# Reshaping a minibinder for a MarR family regulator

Our target is a MarR family winged helix-turn-helix transcriptional regulator from Alphaproteobacteria, possibly just one domain of it.

Here is its sequence: MTIGDPNITPTQYSSMVKLHEYTELSQNHLGRLVGMDKATMQGVVRRLKERRLVDSRPHPGDARRTLLSLTTDGNRLITKLLVNGPAVSRETLKPLNNQEQRQLLELLSKIV

And here is our starting binder, 83 residues in four helices: DDILAEIAELLYERARRAAKDPKDPKNRAQLRRIRAIARIFKALIERAAERLGLDPNDPNYDAKLGRPWVYLSEIRSIFRSLQ

Folding the sequences together gives this model.
């Protein structure tokens, strides 16, 4: 696994953001929060565990249920993505004020 | 509030949906538009990164570009899977 490698998918990113916010979530609860079906969530979790970005443990009240949390490496990666990106985003759209940026998004949604 | 990330997410979700049936001429036209627009935003982000002094050879370069770059990289992956 490469800590500085941002080759995570948007679904992996969304899942990690929610685990960062909530600290620990059941797999079913995470799926509901990110809007993924059970099969997709299983695949996302498996890949995140293979990359050592997420850990799992059995739910203490029901061993058939799985609790998920970020590893140290997972927290470092998501924190970098949440902190470093805004400066680049601001610089990219800098000629536009916030109202114009929202208008750009709306106009793009009409042509894509 | 990262509007650029929302733009990249919009492009990604529309590309993902259209890629489910890429033979449909309507979806093919949509994918070409998205590809062109995504390339523009990638170039704009790269120019912004350059102005901020970020080094493209830095192993952490992509992580420093953040959420918009995650989505735009996944769009590239979608197009590679269609070839």
């Amino acid at each position: 696994m490469t800590i500085g490698d941002p080759n995570i998918t948007p679904t992996q990113y969304s899942s990690m953001v929610k685990l960062h916010e909530y600290t620990e979530l059941s797999q079913n609860h995470l799926g509901r929060l990110v809007g993924m079906d059970k099969a997709t969530m299983q695949g996302v979790v498996r890949r995140l565990k293979e990359r050592r970005l997420v850990d799992s443990r059995p739910h203490p009240g029901d061993a058939r249920r799985t609790l998920l949390s970020l590893t140290t490496d997972g927290n470092r990666l998501i924190t970098k993505l949440l902190v470093n990106g805004p400066a680049v985003s601001r610089e990219t759209l800098k000629p536009l004020n916030n109202q114009e940026q929202r208008q750009l998004l709306e106009l793009l949604s009409k042509i894509v | 509030d990262d509007i650029l990330a929302e733009i990249a997410e919009l492009l990604y979700e529309r590309a993902r949906r259209a890629a489910k049936d890429p033979k449909d001429p309507k979806n093919r036209a949509q994918l070409r538009r998205i590809r062109a627009i995504a390339r523009i935003f990638k170039a704009l982000i790269e120019r912004a990164a350059e102005r901020l002094g970020l080094d493209p050879n830095d192993p952490n370069y992509d992580a420093k570009l953040g959420r918009p770059w995650v989505y735009l990289s996944e769009i590239r992956s979608i197009f590679r899977s269609l070839q």

The site centers on the target's C-terminal helices, where Val88, Thr92, Leu93, Leu105, Leu108 and Val112 offer a largely nonpolar surface to binder helices 1 and 2. Every structure and every effect on binding here is a computational prediction, with nothing measured. At each step a script makes substitutions in the current lead, our best design so far.

## Step 1: Gln30Arg, Asp62Ala, Arg67Met, Glu74Leu

Under these substitutions, the predicted interface becomes neither stronger nor weaker. On helix 4, Met67 settles against the target's Val17 and Leu82, and Leu74 against its Ser14 and Val34. Arg30, however, loses the glutamine's hydrogen bond to the target's Val112 backbone, and position 62 stays out of contact. Gains and losses may cancel, and we keep the starting design.

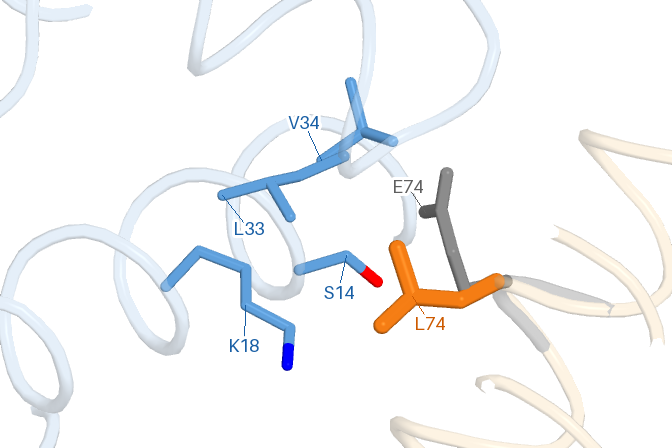
Glu74Leu near the target's Ser14, Lys18, Leu33 and Val34, with the old side chain gray, the new one orange and target residues blue. Only one of the repeated predictions is pictured each time, with dashes for its possible hydrogen bonds; some don't hold up in repeat predictions, and the text doesn't count them.

## Step 2: Ala48Val

With Ala48Val, the complex is expected to form as readily as before. This helix 2 position already rests on the target's Glu91 and Thr92, and valine also reaches its Val88. There seems to be room for the bulk but no reward, so alanine stays.

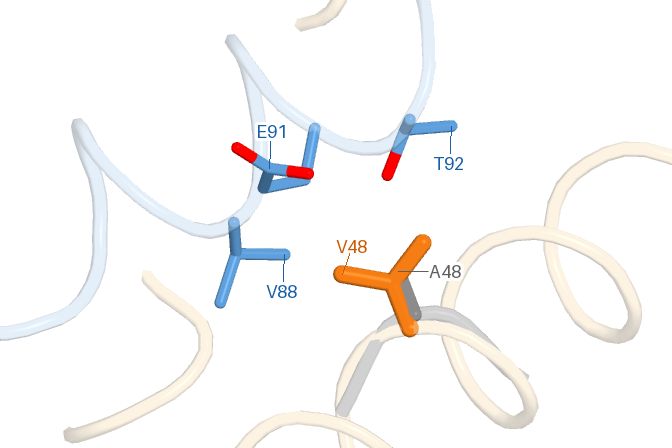
Ala48Val beside the target's Val88, Glu91 and Thr92.

## Step 3: Tyr12Phe, Arg67Pro

Following this pair, the complex shows essentially unchanged predicted binding. Neither ring at binder position 12 holds a steady contact. Pro67 leans on the target's Tyr13, which arginine only grazed, but we carry neither change forward.

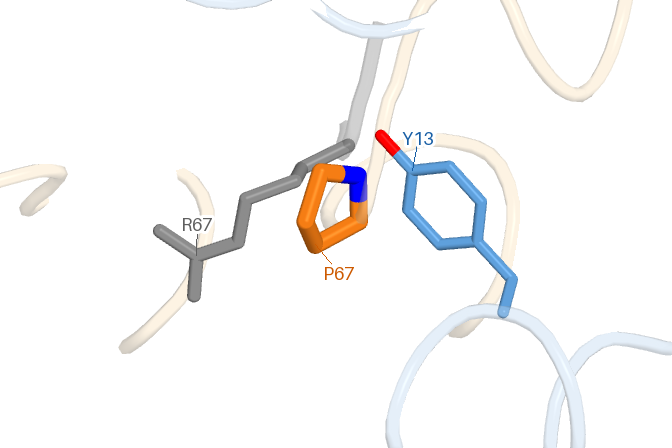
Arg67Pro beside the target's Tyr13.

## Step 4: Ser73Leu

Computed binding after Ser73Leu remains comparable. Serine made no lasting contact, whereas leucine meets the target's Pro10, as the binder's Val70 now does too. Leucine suits that nonpolar ring, yet this is apparently too little, and the current lead stands.

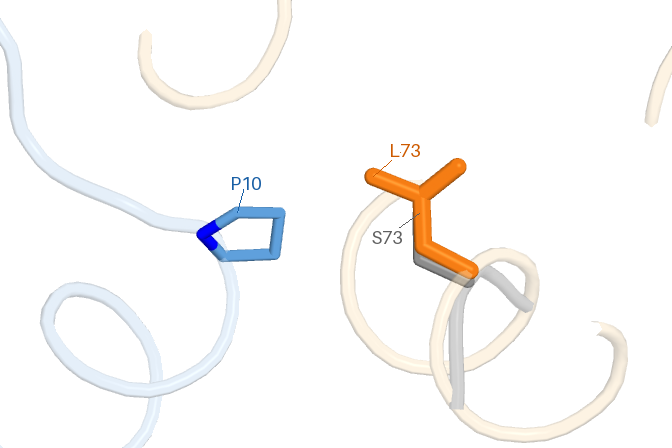
Ser73Leu beside the target's Pro10.

## Step 5: Asp1Pro, Leu44Arg, Glu74Gln, Arg76Asp

Relative to the current lead, these substitutions do not appreciably alter the modelled association. Pro1 gives up a salt bridge to the target's Arg102, while Arg44 gains hydrogen bonds to the backbone of its Thr92 and Lys94. Gln74 only skims the target, and Asp76 stays clear. It looks like an even trade, and we leave it.

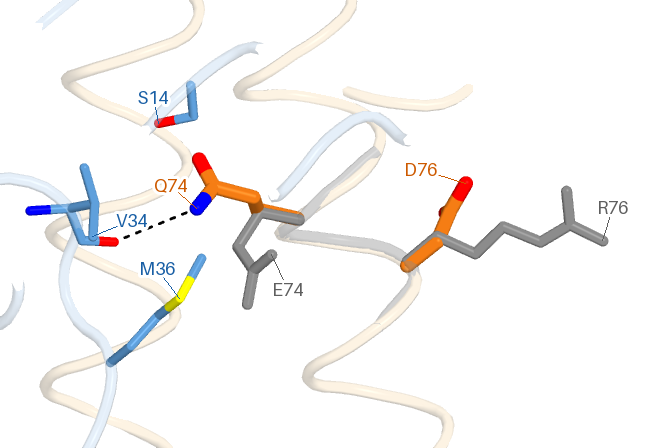
Glu74Gln and Arg76Asp, with the target's Ser14, Val34 and Met36.

## Step 6: Leu4Met, Arg67Glu

Here the prediction is a probable wash. Met4 keeps leucine's contacts with the target's Ser89 and Leu93 but drops Thr92, and Glu67 lies against the target's Tyr13. Methionine seems an adequate nonpolar stand-in, but the current lead is unchanged.

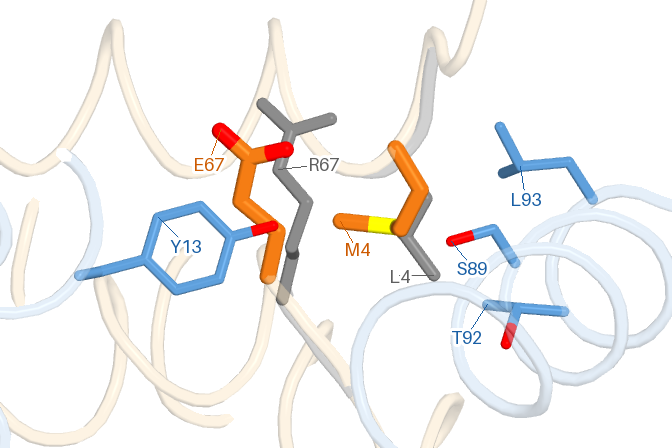
Leu4Met and Arg67Glu, with the target's Tyr13, Ser89, Thr92 and Leu93.

## Step 7: Arg16Leu, Leu54Ile, Ser73Leu, Glu74Arg

Under these substitutions, the predicted interface becomes stronger, and all four enter the current lead. Glu74 had no steady partner; Arg74 lies along the target's Pro10 and hydrogen bonds to its Ser14 and Val34 backbone. Leu73 also meets Pro10, Leu16 finds the target's Gly35, and position 54 remains marginal.

Arginine's reach and hydrogen bond donors make it an attractive explanation, since Ser73Leu alone changed little. Still, we cannot separate its contribution from the others.

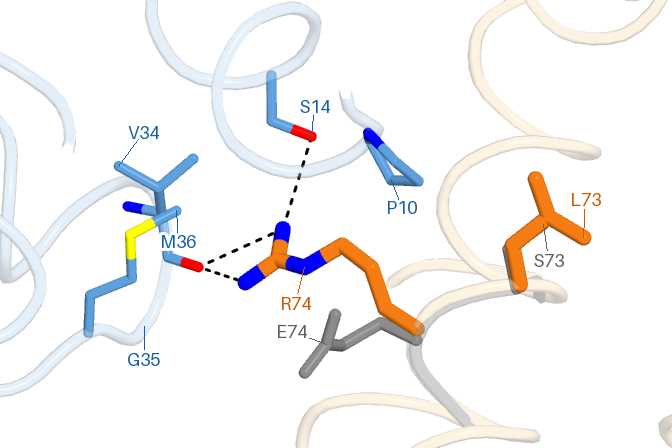
Glu74Arg and Ser73Leu, with the target's Pro10, Ser14, Val34, Gly35 and Met36.

## Step 8: Asp1Gln

With Asp1Gln, the complex should form about as readily, by prediction. In the current lead Asp1 has no steady partner, and glutamine gains a hydrogen bond to the target's Arg102. A bond at a flexible chain end may be worth little. We keep aspartate.

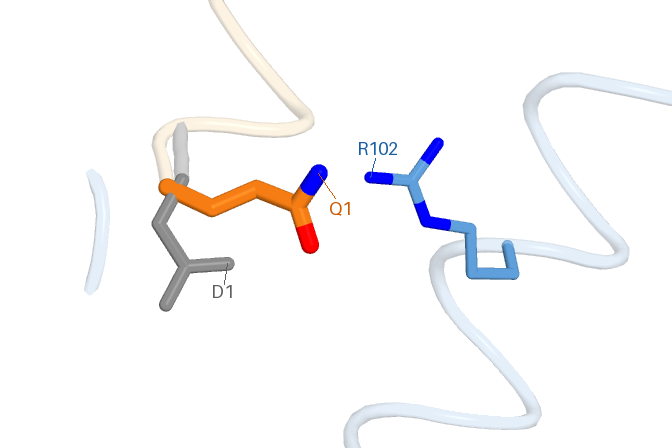
Asp1Gln beside the target's Arg102.

## Step 9: Asp2Gln, Leu4Asn, Ile7Tyr, Tyr12Thr

Following these substitutions, the complex shows severely impaired predicted binding, and we discard them. Asn4 hydrogen bonds to the target's Ser89 but abandons leucine's packing on Thr92 and Leu93. Tyr7 shifts from the target's Leu104 toward Ser109. Gln2 loses a hydrogen bond to that same Ser89, and Thr12 loses the one tyrosine had acquired to the target's Gly35 backbone. Disturbed nonpolar packing along helix 1 is a plausible cause, though no change is isolated.

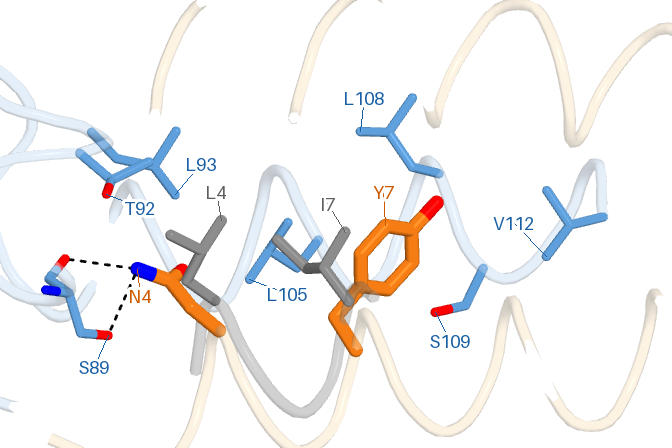
Ile7Tyr and Leu4Asn, with the target's Ser89, Thr92, Leu93, Leu105 and Leu108.

## Step 10: Asn60Lys, Leu65Ala, Arg67Asp, Leu73Gln

Modelled binding after these substitutions deteriorates, so the current lead stays. Lys60 loses asparagine's hydrogen bond to the target's Asp5 backbone. Asp67 gives up arginine's packing on the target's Tyr13, Val17 and Leu82 and its salt bridge to Glu21. Gln73 leaves the target's Pro10, and Ala65 loses even a glancing contact. The whole binder shifts, perhaps because this flank loses several supports together.

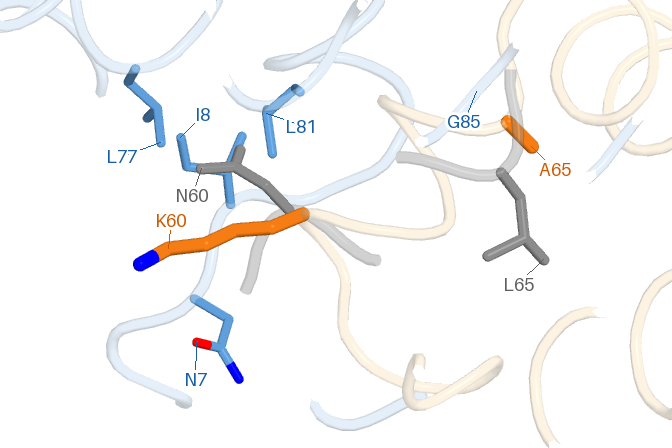
Asn60Lys and Leu65Ala, with the target's Asn7, Ile8, Leu77, Leu81 and Gly85.

## Step 11: Leu10Ile

Relative to the current lead, Leu10Ile leaves the computed association about the same. Leucine on helix 1 presses on the target's Ser109 and Val112, while isoleucine only brushes them. The looser fit seems tolerated, but we retain leucine.

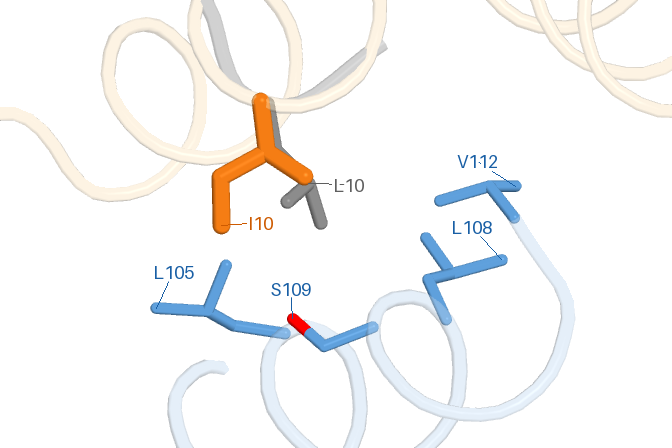
Leu10Ile beside the target's Leu105, Leu108, Ser109 and Val112.

## Step 12: Ile45Ser

For Ile45Ser, the prediction is a probable impairment. Isoleucine on helix 2 rests against the target's Thr92, which serine hardly reaches. A small polar group probably leaves this spot underfilled, and it may also loosen the binder's own core. Isoleucine stays.

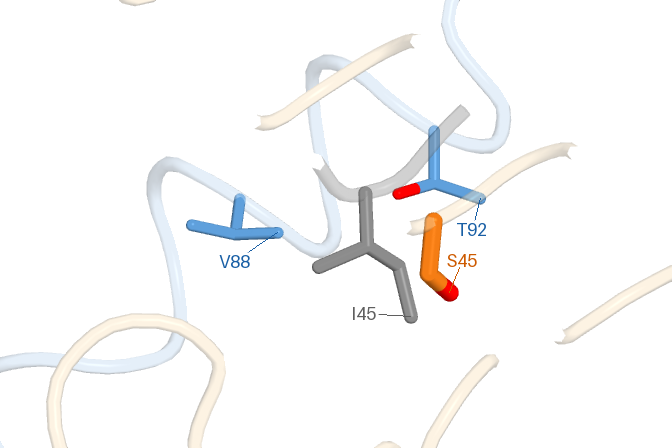
Ile45Ser beside the target's Val88 and Thr92.

## Step 13: Glu13Arg

Under Glu13Arg, the predicted interface becomes stronger, giving us a new current lead. Glutamate on helix 1 had no steady contact; arginine hydrogen bonds to the backbone of the target's Arg32 and Leu33. These lie near a helix end, where exposed carbonyl oxygens accept hydrogen bonds. Arginine can donate to them and glutamate cannot, which likely explains a gain we can assign to this one substitution.

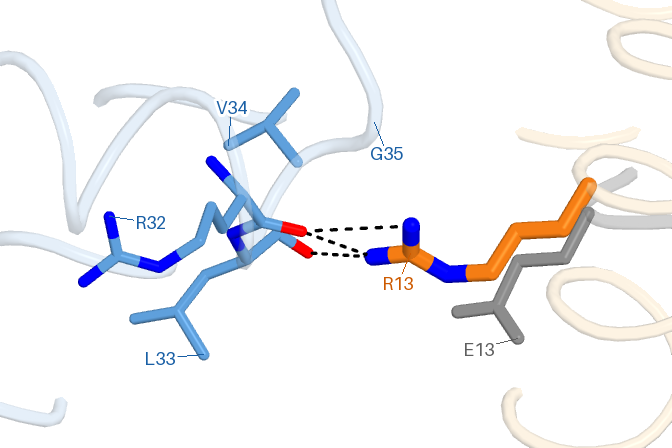
Glu13Arg beside the target's Arg32, Leu33, Val34 and Gly35.

## Step 14: Tyr12His, Arg67Lys, Pro68Met, Arg74Tyr

With these substitutions, the complex is expected to form far less readily, and we drop them. His12 loses the target's Gly35. Tyr74 packs on the target's Pro10 and Thr11 but lacks arginine's hydrogen bonds, and the binder's Arg13 loses its backbone bonds too. Lys67 gains a salt bridge to the target's Glu21, and Met68 reaches its Val88, but these apparently cannot replace the lost polar network.

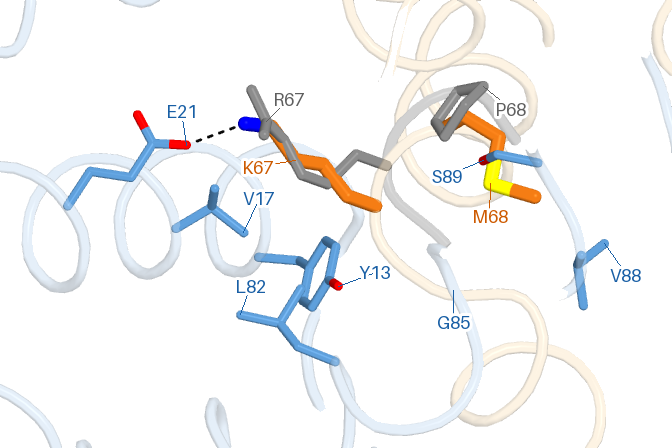
Arg67Lys and Pro68Met, with the target's Tyr13, Val17, Glu21, Leu82 and Val88.

## Step 15: Arg14Ile, Leu73Glu

Following this pair, the complex shows sharply impaired predicted binding, so neither is kept. Ile14 still touches the target's Val112, but its side chain cannot make arginine's hydrogen bonds to the Ser109 and Val112 backbone. The binder's Leu10 and Leu11 also come off Val112, and Glu73 leaves the target's Met1 and Pro10. Either substitution could be responsible.

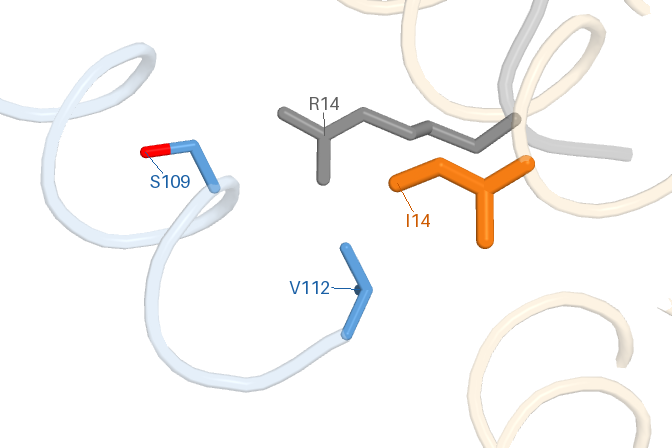
Arg14Ile beside the target's Ser109 and Val112.

## Step 16: Arg14Lys, Asp62Ala

Computed binding after these substitutions deteriorates, and the current lead holds. Lys14 preserves the charge and the bond to the target's Ser109 backbone but loses the bond to Val112. Arginine's broad guanidinium group may span these residues better. Ala62 also loses a contact aspartate had gained with the target's Ile3, so the cause remains uncertain.

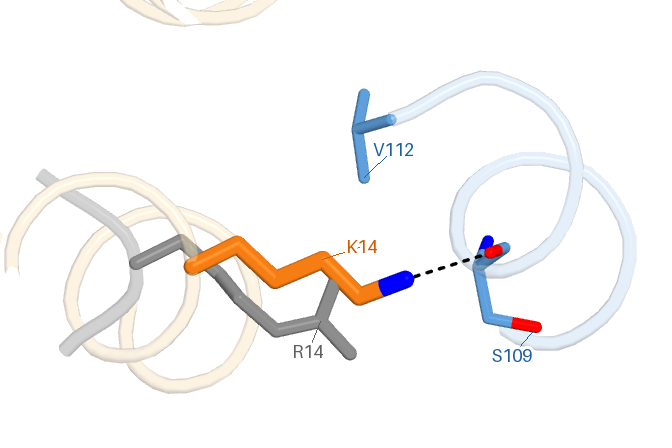
Arg14Lys beside the target's Ser109 and Val112.

## Step 17: Asp1Gln

Relative to the current lead, Asp1Gln again makes no real difference to the modelled association. This time neither residue holds a contact, suggesting that the earlier bond to the target's Arg102 was incidental. Aspartate remains.

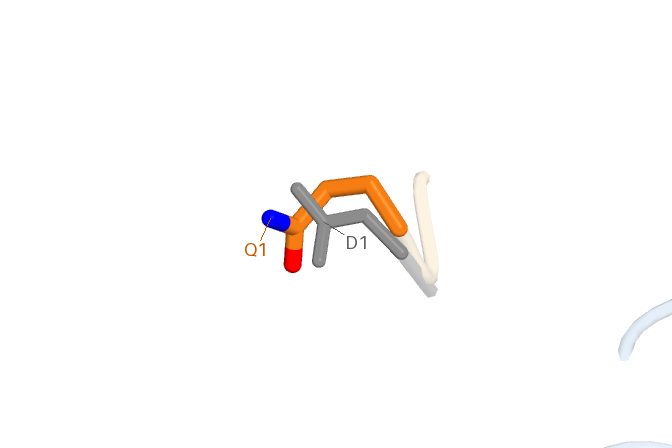
Asp1Gln, with no target residue close enough to be drawn.

## Step 18: Ile3Gln, Tyr12Asn

Here the prediction is a probable impairment, and a large one, so we keep neither. Gln3 retains isoleucine's contacts with the target's Gln101 and Arg102. Asn12 loses the target's Gly35, and the neighboring binder Arg13 again loses its backbone bonds. Tyrosine may help position that neighbor, although a cost from making position 3 polar cannot be excluded.

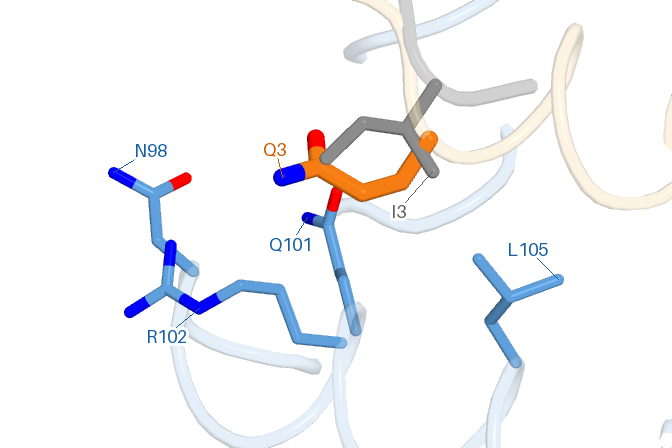
Ile3Gln beside the target's Asn98, Gln101, Arg102 and Leu105.

## Step 19: Arg67Pro, Tyr71Asp

Under this pair, the predicted interface becomes stronger, and we keep both. Pro67 preserves packing on the target's Tyr13 and Val17, adds Leu82, and removes a positive charge near its Lys18, which now forms a salt bridge with the binder's Glu9. Position 71 makes only slight contact before and after. The binder's Leu73 leaves the target's Pro10, and Arg74 loses its bond to the target's Ser14.

Better charge matching may explain the gain. But Arg67Pro brought no benefit in step 3, so it may need Asp71 or the intervening changes.

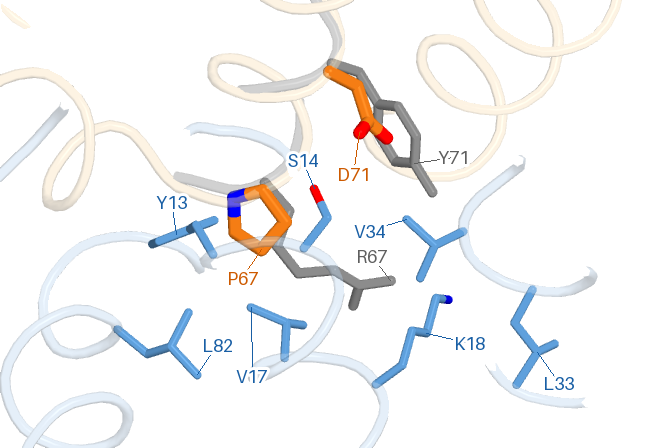
Arg67Pro and Tyr71Asp, with the target's Tyr13, Ser14, Val17, Lys18 and Leu82.

## What this target wants

Our best design carries Glu13Arg, Arg16Leu, Leu54Ile, Arg67Pro, Tyr71Asp, Ser73Leu and Glu74Arg. It is predicted to bind far better than the start, with a confidently modelled interface.

Here is its sequence: DDILAEIAELLYRRALRAAKDPKDPKNRAQLRRIRAIARIFKALIERAAERLGIDPNDPNYDAKLGPPWVDLLRIRSIFRSLQ

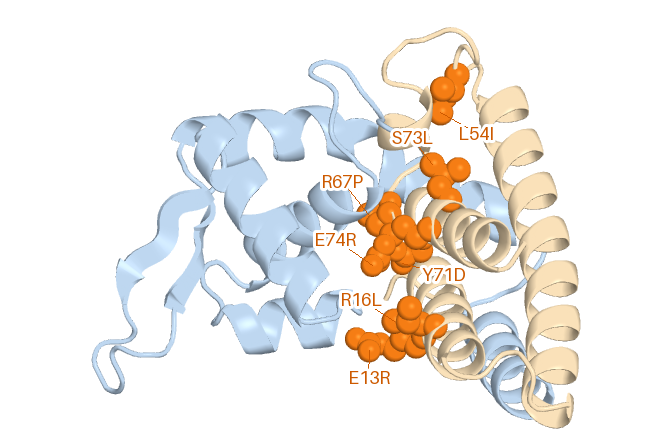
The whole final complex, with the target pale blue, the binder pale orange and side chains that differ from the start as orange spheres.

The predictions favor a nonpolar center: binder Ile3, Leu4, Ile7, Leu10 and Leu11, backed by Ile37, Phe41 and Ile45, covering the target from Thr92 to Val112. Modest nonpolar swaps at 4, 10 and 48 appear tolerated.

Around that center, they favor long hydrogen bond donors that reach the target's backbone. Binder Arg13 serves the target's Arg32 and Leu33, Arg14 its Ser109 and Val112, Arg74 its Val34, and Tyr12 its Gly35. Only Arg13 was tested alone. On helix 4, they favor proline at 67 together with aspartate at 71, and leucine at 73.

They argue against serine at 45 and, less certainly because other changes came along, against polar residues at 3, 4 and 73, tyrosine at 7, smaller residues at 12, and replacing Arg14 or Arg74. An extra contact alone, especially at the binder's N-terminus, often leaves predicted binding where it was.